Biochemist: The target is the phage ORF5 protein from Turicimonas muris: MNEFTNTSTDNSKFLFAIFDSVANEYNPPVAFPSVAVAVRFFGDLCKKDPVISAHPADFRLDWIGSFNCSSGFIVSLDKPGIVAKASDFFPTE

The starting binder is a nanobody, numbered sequentially along its chain: QVQLQESGGGLVQAGGSLRLSCAASGSPVSRMIATWYRQAPGKQREWVATMLTNGFIKYASSVEGRFTLSRDNAKNTVYLQMNSLKPEDTAVYYCNLLRRTTEYWGQGTQVTVSS

Predicted complex (target, then binder):
């Protein structure tokens, strides 16, 4: 994949984690080059994961920080940001 | 479908200001994640700032404190206010709007900062 459409020029990736509002906890984070790629990954996961499919109101994907692939350093956002809700991928239309 | 038009670029002296606009039609920007990227000649595209649908904003460290991302839902437009511009801010600036998994891109607007 050409990184032309991605957000990072300094060998960094953005970190995302799925929040389960019933368990009140995040899953371990995953790194992606952009918010758009992370949202696509989450949408695909929502369709195949039976717990999320059954309870989409309970799950969201949050942007939580960045990861420098050269240094290994992690930088947290000052607070997580919601980038997608699982319910967005289960059409009512 | 969503269509967008970028504007507001130009030539400005160092220390000056510009406001870039990303006007959308076809869907409300309030339901989209808005991102600005920039690309200088010979370099890879660089993330500048992102506004989430709830209004939460994050900036690249190179622009934080100088650039302000905002939106006007009545005009269906996202703005990037660029203050204290430096020659290293010279680039083509691209607006990206994300609705669910679909990305929409502008053609880019040139910003040139002279010393």
């Amino acid at each position: 994949m050409n990184e032309f459409t991605n957000t990072s020029t300094d060998n960094s990736k953005f970190l995302f984690a799925i929040f389960d509002s019933v368990a009140n906890e995040y899953n371990p984070p995953v790194a992606f080059p952009s918010v758009a790629v992370a949202v696509r990954f989450f949408g695909d996961l929502c369709k195949k994961d039976p717990v999320i499919s059954a309870h989409p109101a309970d799950f969201r994907l949050d942007w939580i920080g960045s990861f420098n692939c050269s240094s290994g350093f992690i930088v947290s956002l000052d607070k997580p940001g919601i980038v997608a809700k699982a319910s967005d991928f289960f059409p009512t239309e | 479908q969503v269509q967008l038009q970028e504007s507001g670029g130009g030539l400005v002296q160092a220390g000056g200001s510009l406001r870039l606009s990303c006007a959308a039609s076809g869907s409300p920007v309030s339901r989209m994640i808005a991102t600005w990227y920039r690309q200088a000649p010979g370099k890879q595209r660089e993330w500048v700032a992102t506004m989430l649908t709830n209004g939460f904003i994050k900036y690249a460290s190179s622009v934080e404190g100088r650039f302000t991302l905002s939106r006007d839902n009545a005009k269906n437009t996202v703005y990037l206010q660029m203050n204290s511009l430096k020659p290293e801010d010279t680039a083509v600036y691209y607006c990206n709007l994300l609705r669910r998994t679909t990305e929409y891109w502008g053609q880019g607007t040139q910003v040139t900062v002279s010393s």

Structural biologist: All the structures and binding effects we discuss come from computation, not from measurements at the bench.

Biochemist: What does R100->G, in the binder's CDR3, do?

Structural biologist: Predicted affinity is essentially unchanged. The arginine only grazes target V39 and D88, and glycine still brushes V39, so there seems little to lose in this pose. The starting design remains the current lead.

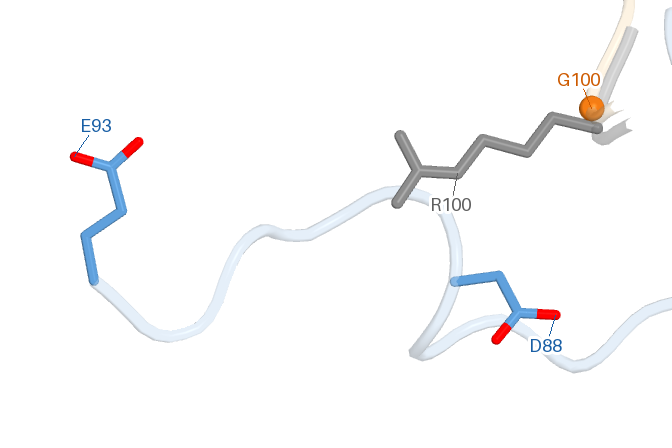
R100->G is shown near target D88 and E93, with the old side chain gray, the new residue orange and target residues blue. Throughout, dashed lines are the polar contacts of just the one model drawn; the discussion ignores those that don't recur across predictions.

Biochemist: And L98->Q, in the same loop?

Structural biologist: It is predicted to strengthen binding. Leucine lies against the target helix at V35, A36 and V39. Glutamine keeps the A36 contact and hydrogen bonds to its backbone, which may explain the gain. The pose also shifts, moving binder E46 from target T9 to T7. This mutant becomes the current lead.

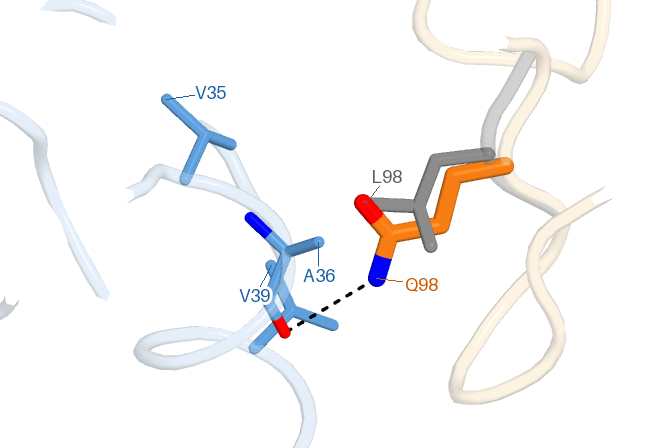
L98->Q is shown with target V35, A36 and V39.

Biochemist: What about Q98->W?

Structural biologist: Predicted affinity decreases sharply, and no reliable pose emerges. Tryptophan gives up the amide that bonds to target A36, and its large ring system probably cannot fit against the helix. Q98 stays.

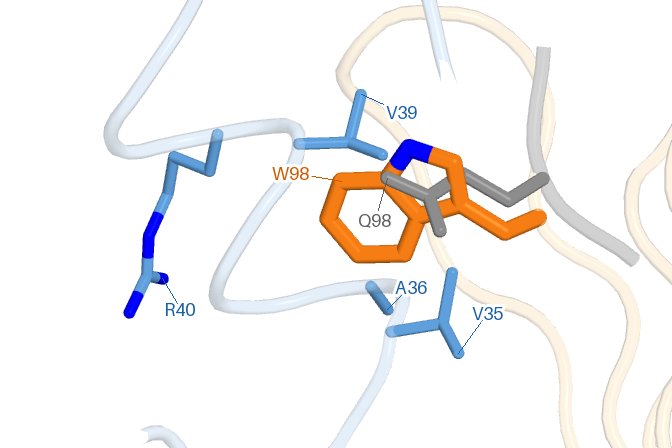
Q98->W is shown with target V35, A36, V39 and R40.

Biochemist: How does T101->F fare, further along CDR3?

Structural biologist: The predicted effect is strongly negative. Threonine rests against target R40, whereas the phenylalanine mutant cannot be placed with confidence. The ring may be too large for this spot, and T101 is kept.

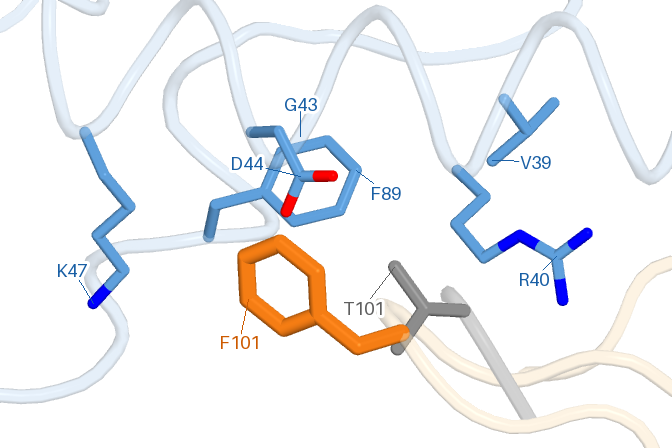
T101->F is shown with target V39, R40, F89 and neighboring residues.

Biochemist: Take L52->F/Y59->R/Q98->N, spanning CDR2 and CDR3.

Structural biologist: Together they are predicted to weaken binding greatly, leaving no dependable pose. In the current lead, L52 sits on target G81 and V83, Q98 bonds to target A36, and Y59 has no stable contact. Phenylalanine could crowd the strand and asparagine could fall short of the helix, but their effects cannot be separated. None is kept.

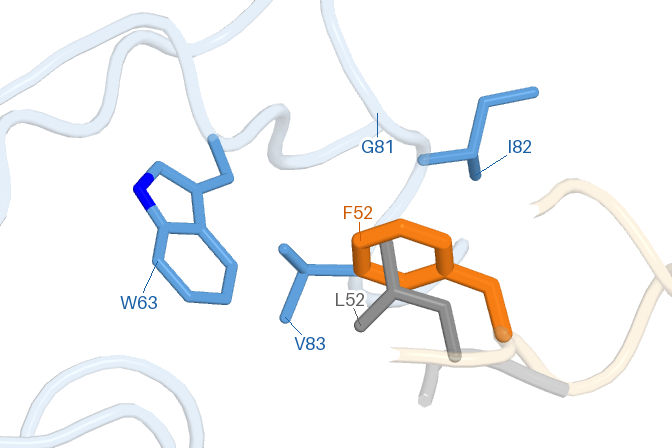
L52->F is shown with target W63, G81, I82 and V83.

Biochemist: What happens with I33->V/T50->Y/F56->D, in CDR1 and CDR2?

Structural biologist: Predicted affinity falls steeply, and the placement becomes uncertain. Binder I33 normally touches target V35, T50 meets W63, and F56 covers L77, K79 and G81. The edits shorten the first side chain, enlarge the second and put a charge in place of the third's ring. Any could disrupt packing, and the current lead stands.

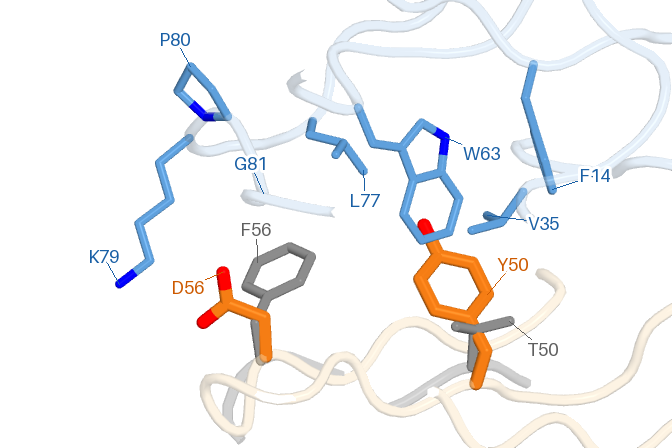
T50->Y/F56->D is overlaid on the earlier design's pose, near target F14, W63, L77 and K79.

Biochemist: And I33->M/F56->W/R100->N, across all three loops?

Structural biologist: This set is predicted to weaken binding severely, with no trustworthy pose. Methionine and tryptophan reshape the nonpolar contacts at target V35 and around K79. Also, binder R100 hydrogen bonds to the backbone of target D88 in the current lead, and asparagine may not reach that far. No single edit can be blamed, and all are dropped.

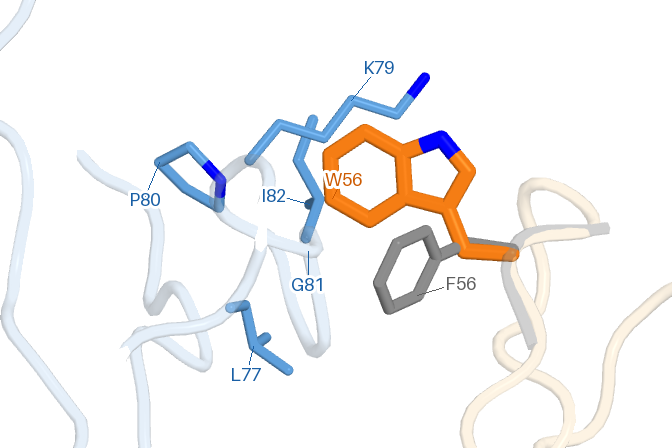
F56->W is overlaid on the earlier design's pose, beside target L77 and K79 through I82.

Biochemist: What does N54->D do in CDR2?

Structural biologist: Predicted affinity increases. The edit adds a negative charge with little change in shape, but neither residue touches the target consistently, so the contacts do not explain the gain. The current lead now carries D54 along with Q98.

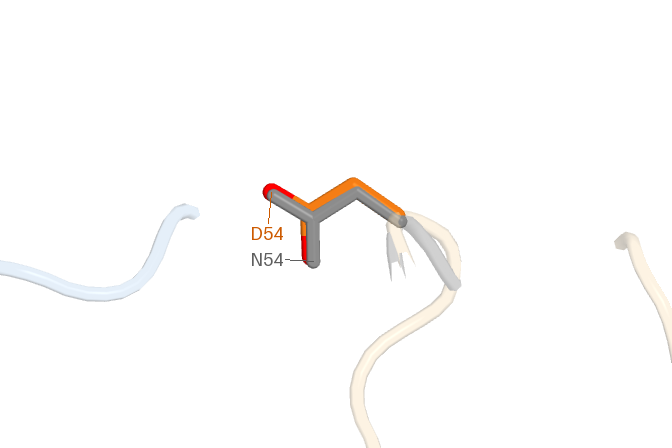
N54->D is shown with no target residue close enough to draw.

Biochemist: How about R31->K/A34->S/T53->I, in CDR1 and CDR2?

Structural biologist: The predicted effect is about neutral. None of these binder positions has a lasting target contact before or after, which probably explains the tolerance. The current lead is unchanged.

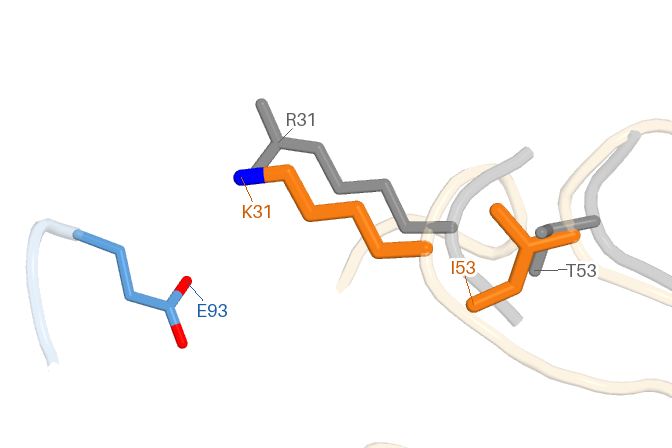
R31->K/T53->I is shown with target E93.

Biochemist: What comes of L52->I?

Structural biologist: A large decrease in predicted affinity, with no reliable pose. Leucine fits against target W63, G81 and V83. Isoleucine is the same size and similarly hydrophobic but branches closer to the backbone, so this patch appears to be sensitive to shape. L52 stays.

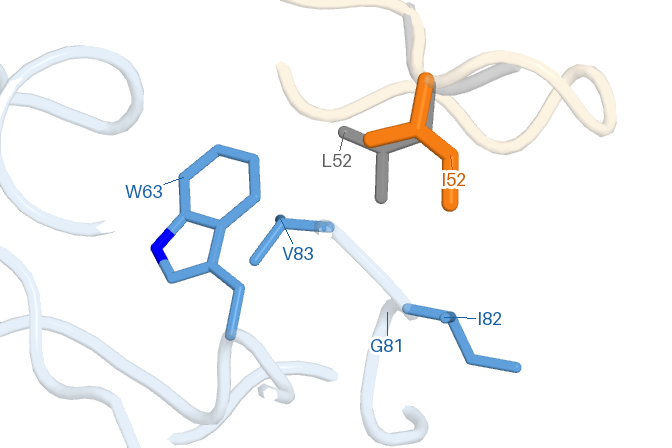
L52->I is overlaid on the earlier design's pose, with target W63, G81, I82 and V83.

Biochemist: And T101->I?

Structural biologist: It is predicted to weaken binding. Isoleucine still touches target R40, but elsewhere binder S61 loses a hydrogen bond to the backbone of target F4. Taken with the phenylalanine result, this suggests that a larger, wholly nonpolar side chain suits the site less well than threonine, which is retained.

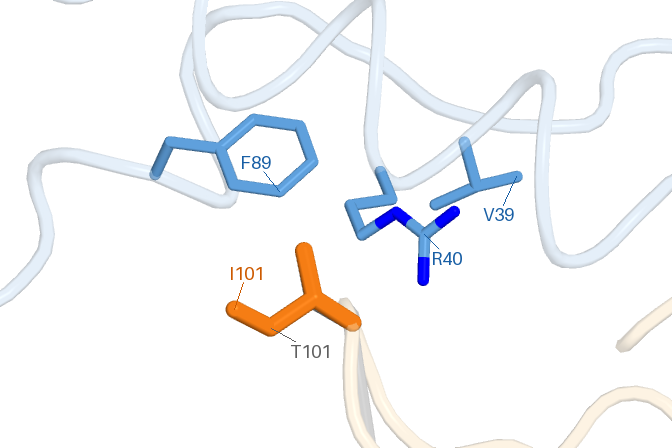
T101->I is shown with target V39, R40 and F89.

Biochemist: What does T53->I do by itself?

Structural biologist: Predicted affinity hardly moves. Neither threonine nor isoleucine engages the target steadily, so the added nonpolar surface apparently has no partner. The current lead keeps T53.

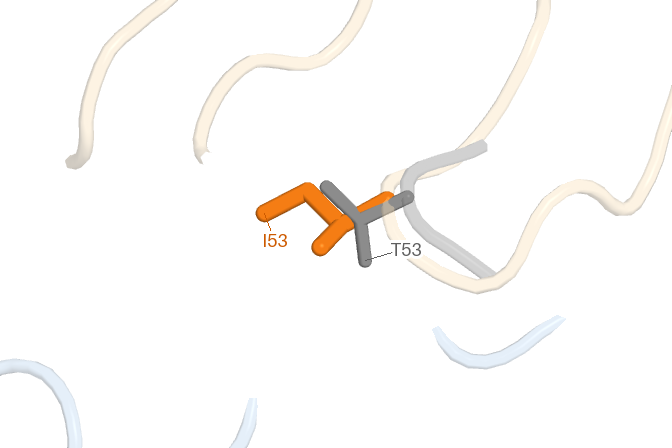
T53->I is shown with no target residue within drawing range.

Biochemist: Consider T50->N/F56->R/T101->A.

Structural biologist: The predicted effect is heavily negative, and no convincing pose remains. Asparagine puts a more polar group by target W63, arginine brings positive charge near target K79, and alanine trims the side chain that meets target R40. Each is a plausible cost, though none is isolated, and none is carried forward.

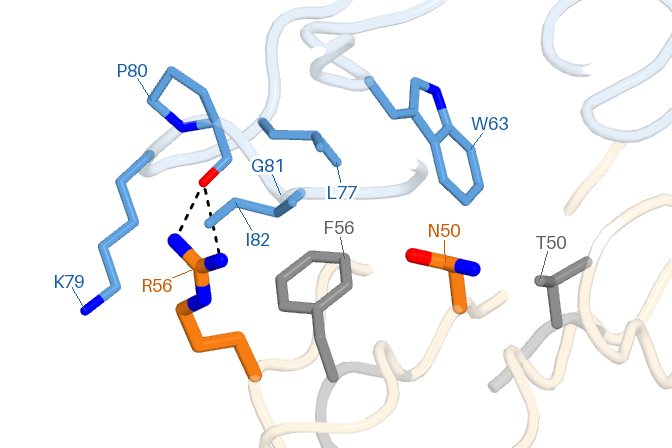
T50->N/F56->R is shown with target W63, L77 and K79 through I82.

Biochemist: And the binder's A34->S alone?

Structural biologist: It leaves predicted binding much as it is. Serine adds a hydroxyl, but like alanine it makes no persistent contact with the target. The current lead keeps alanine.

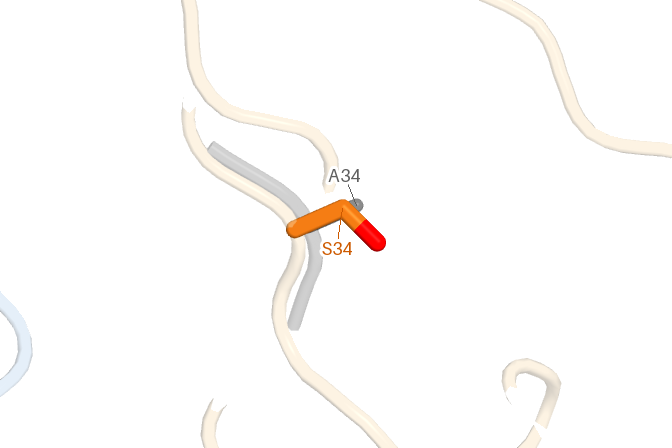
Binder A34->S is shown with no target residue near enough to include.

Biochemist: What about L52->A?

Structural biologist: That is predicted to weaken binding substantially. Alanine loses leucine's packing against target W63, G81 and V83, and only skims I82 and V83. Given the isoleucine result too, the site seems to need both leucine's reach and its shape, so L52 remains.

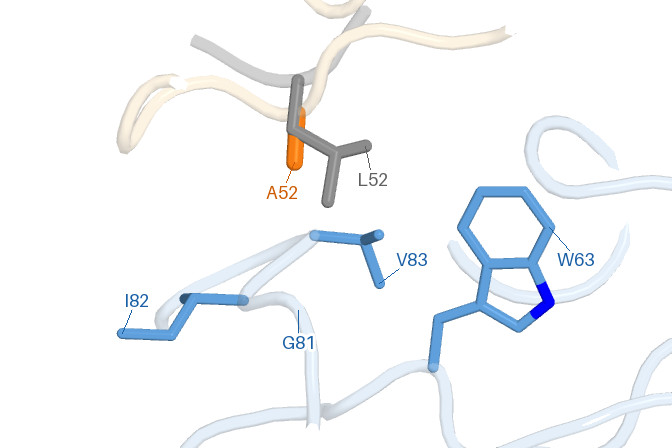
L52->A is shown with target W63, G81, I82 and V83.

Biochemist: How does T53->I/Q98->V/T102->R, in CDR2 and CDR3, turn out?

Structural biologist: The predicted effect is positive. Valine keeps the contact with target A36 but gives up glutamine's hydrogen bond, so that bond appears dispensable here. Binder positions 53 and 102 have no steady contacts before or after, while framework W47 gains a backbone-to-backbone hydrogen bond with target N6. T53->I alone is neutral, which points toward the other edits or the combination without settling the credit. All three join D54 in the current lead.

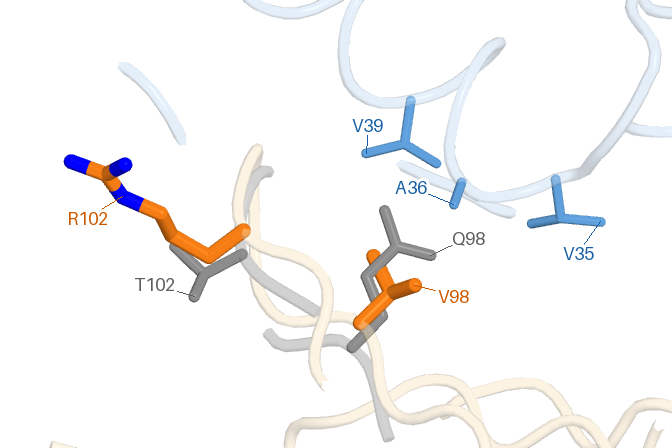
Q98->V/T102->R is shown with target V35, A36 and V39.

Biochemist: What is the effect of K58->F, in CDR2?

Structural biologist: Predicted affinity drops markedly. Lysine lies against target F4, W63 and L77, presumably using its long hydrocarbon stem. Phenylalanine keeps W63 and L77 but trades F4 for G81, and the pose shifts. Binder R45 and W105 now meet target F4, while binder Q44, E46 and W47 lose contact with target S8, T7 and F4, respectively. A rigid ring seems to fit worse than the flexible chain, so K58 stays.

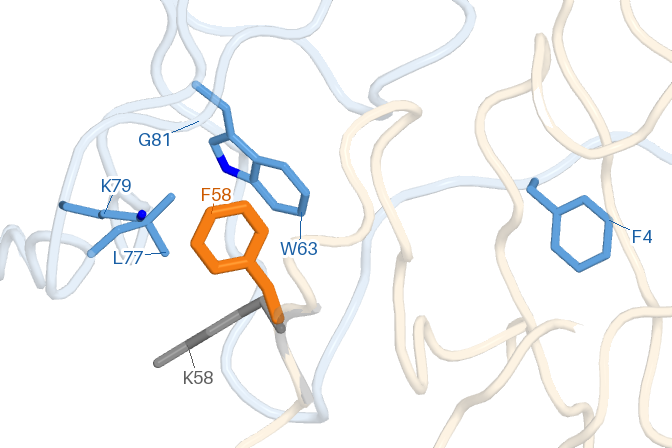
K58->F is shown with target F4, W63, L77, K79 and G81.

Biochemist: And F56->L?

Structural biologist: The edit is predicted to weaken binding considerably. Phenylalanine rests on target L77 and K79, whereas leucine merely brushes K79, P80 and G81. Binder W47 also loses its backbone bond to target N6, and binder K58 and S61 lose their packing on target F4 and E3. The broad ring may help seat the whole nanobody, and it is kept.

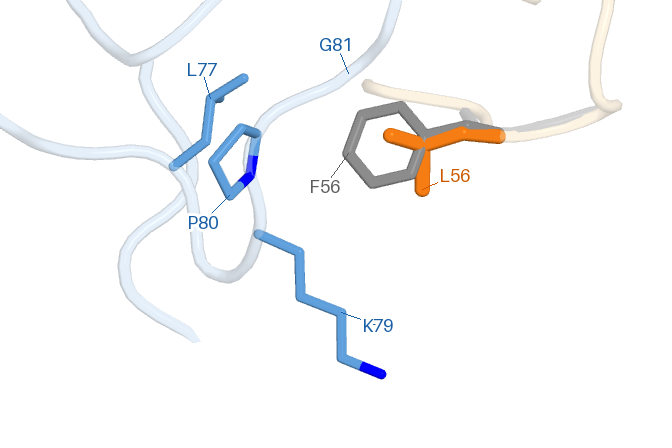
F56->L is shown with target L77, K79, P80 and G81.

Biochemist: Which design comes out best overall?

Structural biologist: The current lead, which differs from the start by T53->I/N54->D/L98->V/T102->R. Its predicted affinity is far higher, and its interface is modelled with confidence.

Its sequence is: QVQLQESGGGLVQAGGSLRLSCAASGSPVSRMIATWYRQAPGKQREWVATMLIDGFIKYASSVEGRFTLSRDNAKNTVYLQMNSLKPEDTAVYYCNLVRRTREYWGQGTQVTVSS

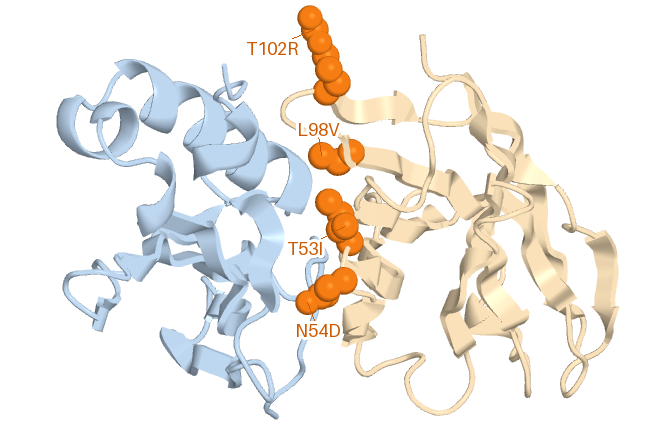
The whole final complex is shown with the target pale blue, the binder pale orange and the side chains that differ from the start as orange spheres.

Biochemist: So what does this target want from a binder?

Structural biologist: The predictions favor closely fitted packing on the target's strands around W63, G81 and V83 and the adjoining L77 and K79. That means leucine at binder position 52, phenylalanine's ring at 56 and lysine's flexible chain at 58. Binder T50 and I33 add contacts at target W63 and at V35 and V83, although they are only changed alongside other edits.

The framework holds the target's N-terminal stretch. Binder W47 packs there and on target F14 and W63, Q44 and E46 meet target S8 and T7, and W47 and S61 hydrogen bond to the target's backbone. Several mutants with lower predicted affinity lose part of this grip.

At the target's helices, the predictions favor modest side chains in the binder: valine or glutamine at 98 against A36, and threonine at 101 against R40 and F89. Binder E103 and R100 add contacts with target A36 and with D88 and F89. Away from the interface, D54 is favored for reasons the contacts leave open, and I53 and R102 belong to a favorable combination.

The changes to avoid, by these predictions, are bulky rings at binder positions 58, 98 and 101, isoleucine at 101, and shrinking or reshaping L52 or F56, even with another hydrophobic residue.